The target is a DUF805 domain-containing protein from Actinomycetota.

Target sequence: MPIVTAIKLGFLNYVNYKGRARRGDFWWWFLFTIVAQFIISGASSSAGNLFSAALFLPHIMFGIRRMHDVNKKGWWILFPIANLIFWAQPSDAGVNRFGPPAPPTNF

Starting binder sequence: GLAEEFKKMEASGPPSPEFQKKQLAKLEAGFKKFEKPPEKRKEIAKLIEAIMKKIPDKNSPAYLFLKYGKIAAEMPFKELRKERMKILAEALDN

Structure prediction before any mutation:
């Protein structure tokens, strides 16, 4: 399932900013963080706060790898709106300064 | 439009070290603000686990969301705070 793949990629690479991340994997991960945040915060505000803090690093690292896939440096994640637009762009063709396109991952 | 603005931002190069340090400080402050004592962390994880037990399909999106949410809630934020901020600072330049 694509959402399970994305969740695993996010957590297995939570300190990894190198390489590239596929658009689909990143947006399934992002959807996971939004939906889980909504559900968990609804059950407990303390649990929601802890969840937000726990997801921060994986999300940033995934976002940087996603920026690399569109041939942008990581600091672009600091700029609202621009980050969302670039995160939505198709993969940079072929090998770029951040490496080859990420292979499909089957978990 | 937006395309011209992005070209100008990219031509200007990366944000100043002062701007990056300021943004990282905001993130660290937000991170500290939401940290909870270990017993509350365990309490929250047990609550999530109790909800998971009421979901019969362990491959359903709901169960998987809670499973990985529980892992996220159990991460040792205090032990890794300084290392995390160092990794973040490196990551922004790459």

All structures and outcomes here are computed predictions rather than measurements, so real binding may differ.

## Trial 1: F65->K

There is reason to expect that F65->K makes binding to the target weaker. In the starting design, F65 on binder helix 4 rests against target F32. The lysine variant cannot be placed reliably on the target, so its contacts are unknown, but a charged side chain probably suits this aromatic neighbour poorly. The starting design remains the running best.

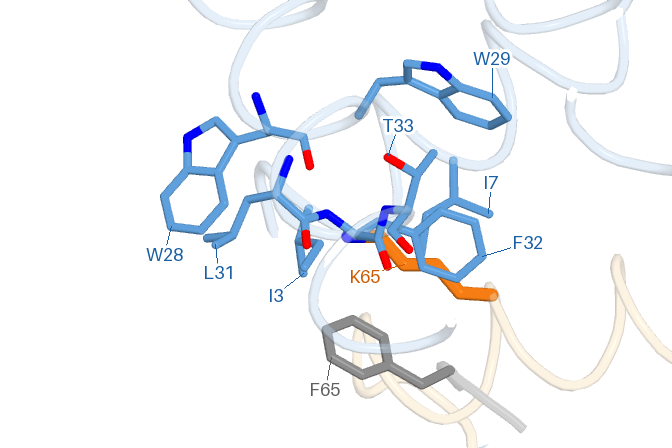
F65->K, with the variant laid onto the earlier pose, showing the old side chain in gray, the new one in orange and target residues, including W28, W29 and F32, in blue. Only one of the repeated predictions is pictured each time, with dashes for its possible hydrogen bonds; the text goes by what most predictions agree on, which may be fewer bonds.

## Trial 2: I87->E

Here I87->E is examined, and predicted binding is essentially unaffected. I87 on binder helix 5 lies against target V15 and M61, whereas glutamate only grazes target V15 and Y17. The lost hydrophobic packing has no clear cost, which suggests that this design depends little on it. The running best keeps I87.

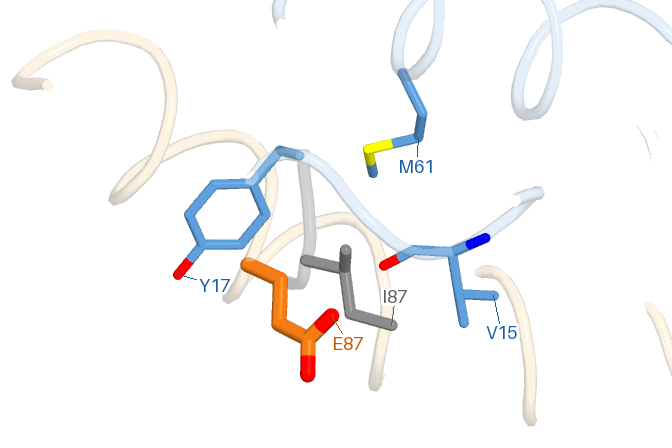
I87->E beside target V15, Y17 and M61.

## Trial 3: N94->L

If the binder undergoes N94->L, its complex with the target is predicted to form about as readily. N94, the binder's last residue, touches target Y17 and makes backbone hydrogen bonds with target H68 and G74. Leucine retains only the Y17 contact. Bonds at a chain end, which is often mobile, may contribute little. N94 stays.

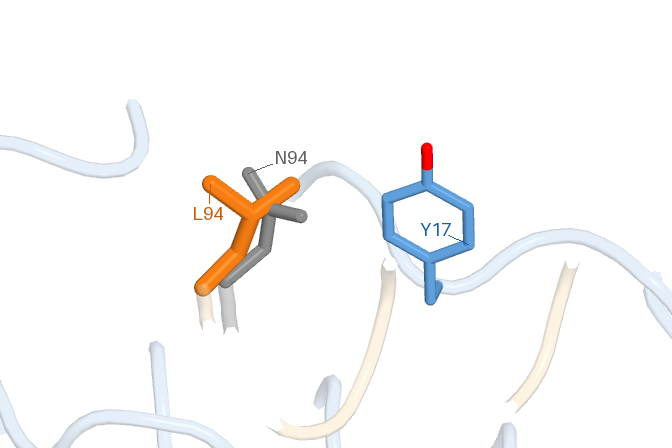
N94->L next to target Y17.

## Trial 4: K36->V

The change is K36->V, and the binder's modelled hold on the target becomes far tighter. K36, in the binder loop between helices 2 and 3, only brushes target S46 and N49. Valine settles against target S46 and L50. Contacts also appear farther away, where binder I48 meets target F51, binder F65 meets target L55 and binder R84 meets target F56.

A short nonpolar side chain plausibly suits the surface around target L50 better than a long charged one, and may let the whole binder sit closer. This variant becomes the running best.

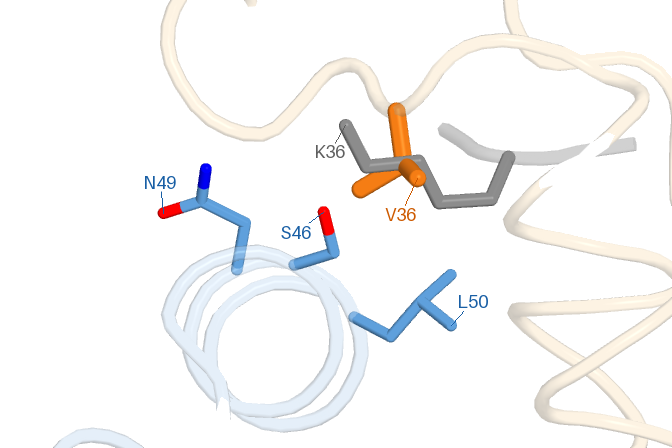
K36->V with target S46, N49 and L50.

## Trial 5: Y68->H

For binding to the target, Y68->H is predicted to be beneficial. At this position on binder helix 4, both tyrosine and histidine lie against target F11 and Y14. The new contact is a helical turn away, between binder L64 and target L12. The smaller ring may allow the helix to approach more closely while keeping its aromatic partners. H68 joins V36 in the running best.

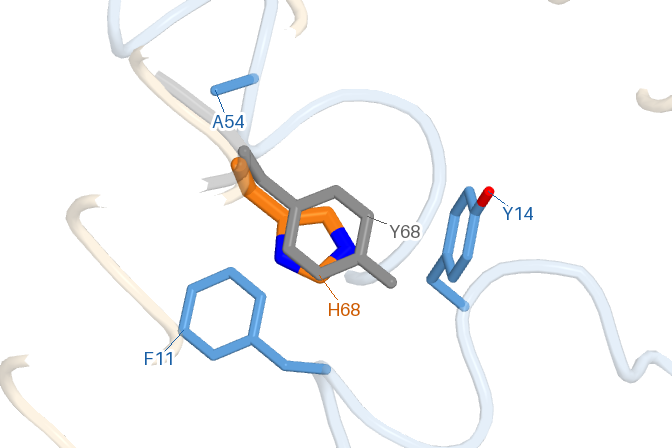
Y68->H with target F11, Y14 and A54.

## Trial 6: A72->V

A72->V can be expected to make binding neither stronger nor weaker. A72 on binder helix 4 touches target L50 and A54, while valine touches target A53 and A54, trading one nonpolar neighbour for another. Binder helix 1 also shifts: L2, E5 and F6 leave target F79, F6 meets target I85 and F86, and E10 forms a salt bridge with target K72. These exchanges bring no clear gain, and A72 stays.

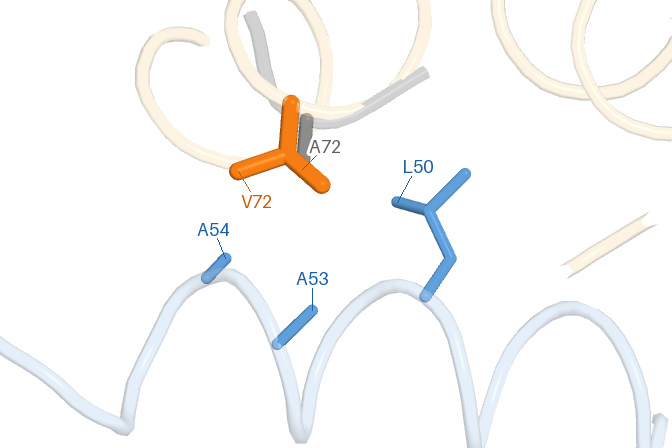
A72->V among target L50, A53 and A54.

## Trial 7: H68->N

This trial examines H68->N, which leaves computed binding about the same. Asparagine keeps histidine's contact with target F11 but exchanges target Y14 for A54, so a ring appears unnecessary here. Binder L2, E5 and F6 again leave target F79, as binder F6 reaches target I85 and F86 and binder E10 reaches target K72. The running best keeps H68.

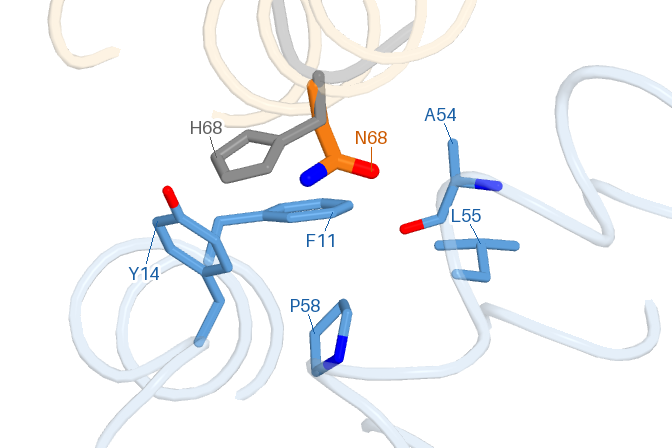
H68->N with target F11, Y14, A54, L55 and P58.

## Trial 8: P15->M

With P15->M in the binder, the complex is expected to form as readily as before. P15, in the loop after binder helix 1, leans on target W75, and methionine does likewise. The longer side chain finds no additional partner, and either nonpolar residue seems adequate against the tryptophan ring. Binder L2, E5 and F6 lose target F79 without evident cost. P15 is retained.

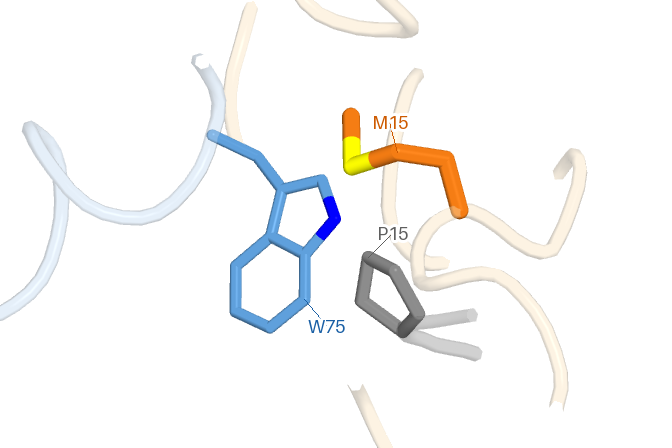
P15->M beside target W75.

## Trial 9: E10->D

The replacement is E10->D, and the predicted hold on the target is neither tighter nor looser. E10 on binder helix 1 rests on target W76. The shorter aspartate keeps the charge and that contact, adds a hydrogen bond to W76 and touches target K72. Binder P14, P15 and R41 pick up target W75, F79 and L50 respectively, while binder L2, E5 and F6 lose target F79. The gains and losses may cancel or simply matter little. E10 stays.

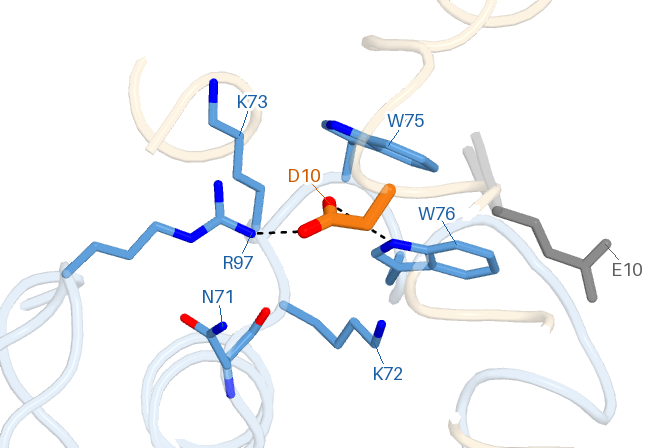
E10->D, with the old binder laid onto the new pose, near target residues including K72, W75 and W76.

## Trial 10: H68->P

For predicted binding, H68->P is harmful. Proline keeps target F11 but loses target Y14. Binder helix 1 also leaves target F79, while its F6 gains target F86 and its E10 forms salt bridges with target K72 and R97.

The asparagine variant loses the same Y14 and F79 contacts without penalty, so those losses are an unlikely explanation. More probably proline, which has a constrained backbone and no amide hydrogen, disturbs binder helix 4. The running best keeps H68.

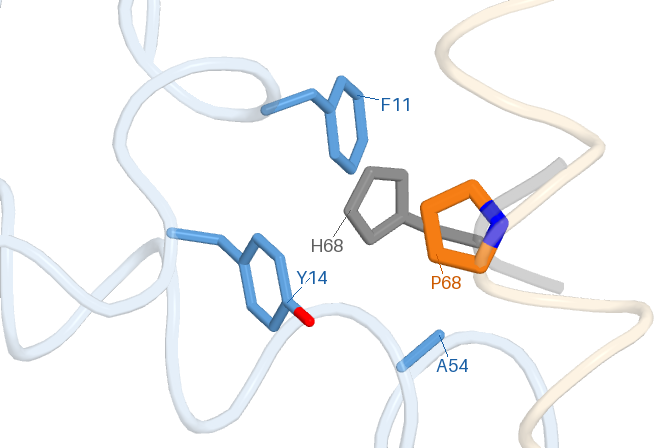
H68->P with target F11, Y14 and A54.

## Trial 11: I87->L

There is reason to expect that I87->L leaves binding strength about where it is. In the running best, binder I87 touches target L57 and M61, whereas its isomer leucine reaches only L57. As with glutamate earlier, giving up M61 has little effect, which points to a tolerant position. The replacement is not carried forward.

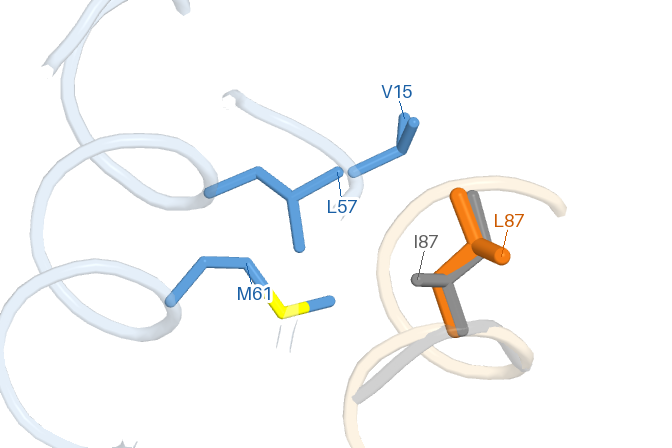
I87->L near target V15, L57 and M61.

## Trial 12: P14->E

Here P14->E is examined, and modelled binding is enhanced by it. In the running best, P14 sits in the loop after binder helix 1 with no consistent target partner. Glutamate forms a salt bridge with target K73, itself in a loop. Pairing opposite charges at an otherwise unused position is the likely source of the gain. E14 is carried forward with V36 and H68.

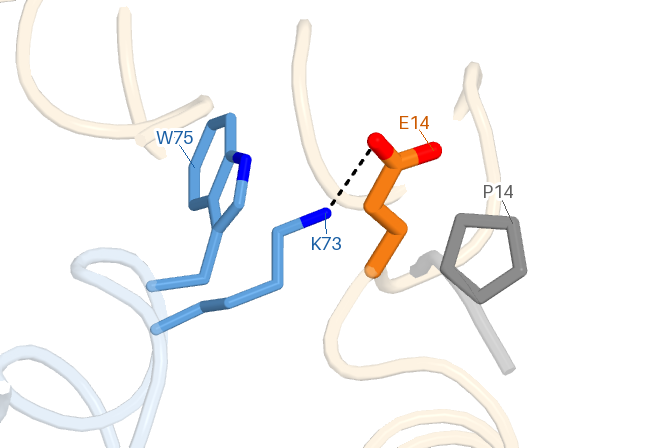
P14->E with target K73 and W75.

## Trial 13: Q20->K

If the binder undergoes Q20->K, the complex is predicted to form about as readily. Q20 on binder helix 2 lies against target W75, as does the lysine. Both side chains have methylene groups that can rest on a ring, and the added charge finds no salt bridge partner on the target. Q20 stays.

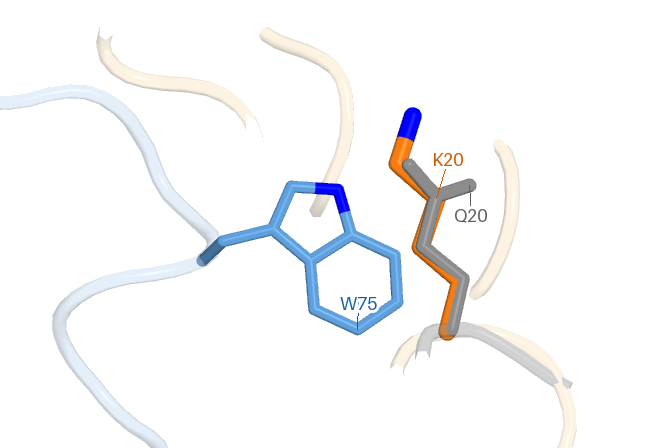
Q20->K next to target W75.

## Trial 14: F34->L

The change is F34->L, with little effect on the binder's computed hold. F34 on binder helix 2 covers target S52 and A53, and leucine covers these as well as target N49. Binder R41 and R84 gain target L50 and F56 respectively, while binder V36 and A72 lose target N49 and L50. An aliphatic side chain seems to serve as well as the ring. The running best keeps F34.

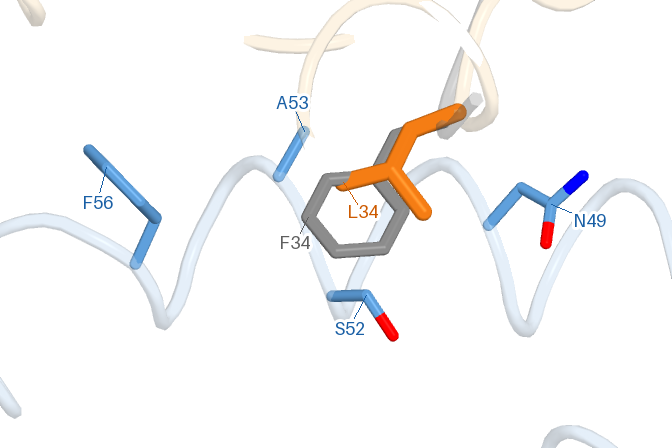
F34->L with target N49, S52, A53 and F56.

## Trial 15: V36->H

For binding to the target, V36->H is predicted to be harmful. In the running best, the binder's loop valine nestles against target S46, N49 and L50. Histidine retains only L50, although binder K40 now reaches target S46. Together with the result for lysine, this suggests that the site prefers a compact nonpolar side chain to a larger polar one. V36 is kept.

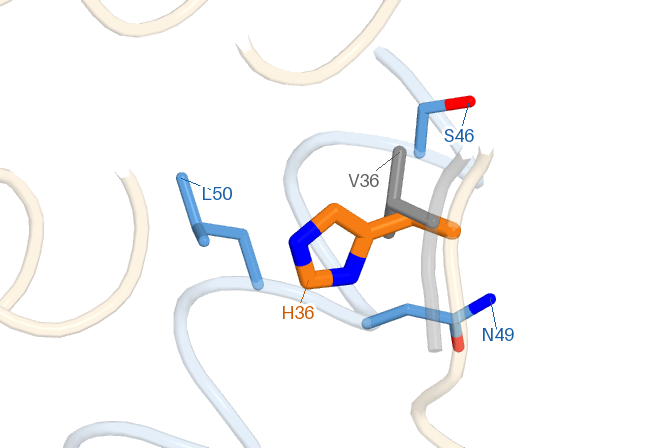
V36->H with target S46, N49 and L50.

## Trial 16: A91->F

A91->F is expected to make binding weaker. A91 on binder helix 5 sits against target Y17 and M61, and the much larger phenylalanine has the same partners. Nearby, binder I87 loses target M61, and farther off, binder E10 and V36 lose target W76 and N49 respectively. Binder L2 gains target P80, binder F34 gains target N49, and binder Q23 hydrogen-bonds to the backbone of target L78.

These contacts do not single out a cause, but the ring may crowd a close-fitting spot and shift the binder. A91 stays.

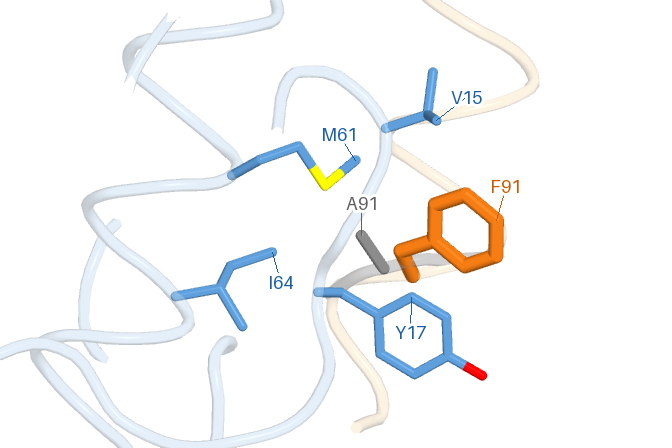
A91->F among target V15, Y17, M61 and I64.

## What the predictions favor

The best design overall comes from trial 12 and combines K36->V, Y68->H and P14->E. It is predicted to bind far better than the starting design, and its interface is modelled with confidence.

Final binder sequence: GLAEEFKKMEASGEPSPEFQKKQLAKLEAGFKKFEVPPEKRKEIAKLIEAIMKKIPDKNSPAYLFLKHGKIAAEMPFKELRKERMKILAEALDN

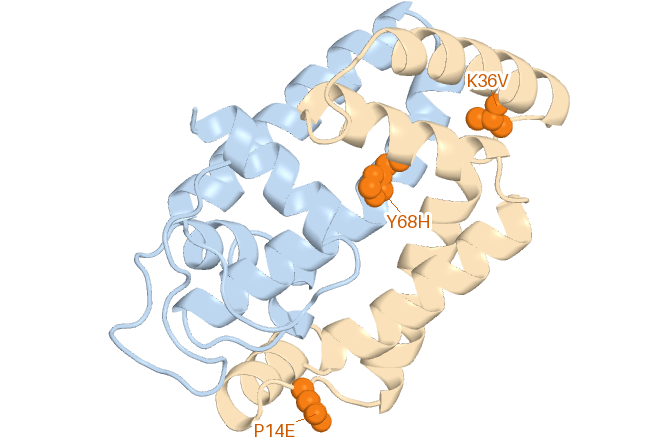
The whole final complex, with the target in pale blue, the binder in pale orange and the side chains that differ from the start as orange spheres.

The predictions favor a largely hydrophobic face against the target's helices. The clearest preference is for a compact nonpolar residue such as valine at binder position 36, beside target S46, N49 and L50. Binder position 65 favors phenylalanine over lysine and lies among target F11, F32, A36, I40, F51 and L55. At binder position 68, facing target F11, histidine is preferred to the larger tyrosine, and asparagine does about as well as histidine. Binder position 91 appears best kept small against target Y17 and M61.

Toward the target's loops, the predictions favor glutamate at binder position 14, opposite target K73. Binder M9, F19 and L92 help cover the target stretch from W75 to F79, although no trial tests them. Binder positions 10, 15, 20, 34, 72, 87 and 94 accept the replacements tried without clear gain or loss. The choices to avoid, by these predictions, are lysine at binder position 65, larger polar side chains at 36, proline within the helix at 68 and a bulky ring at 91.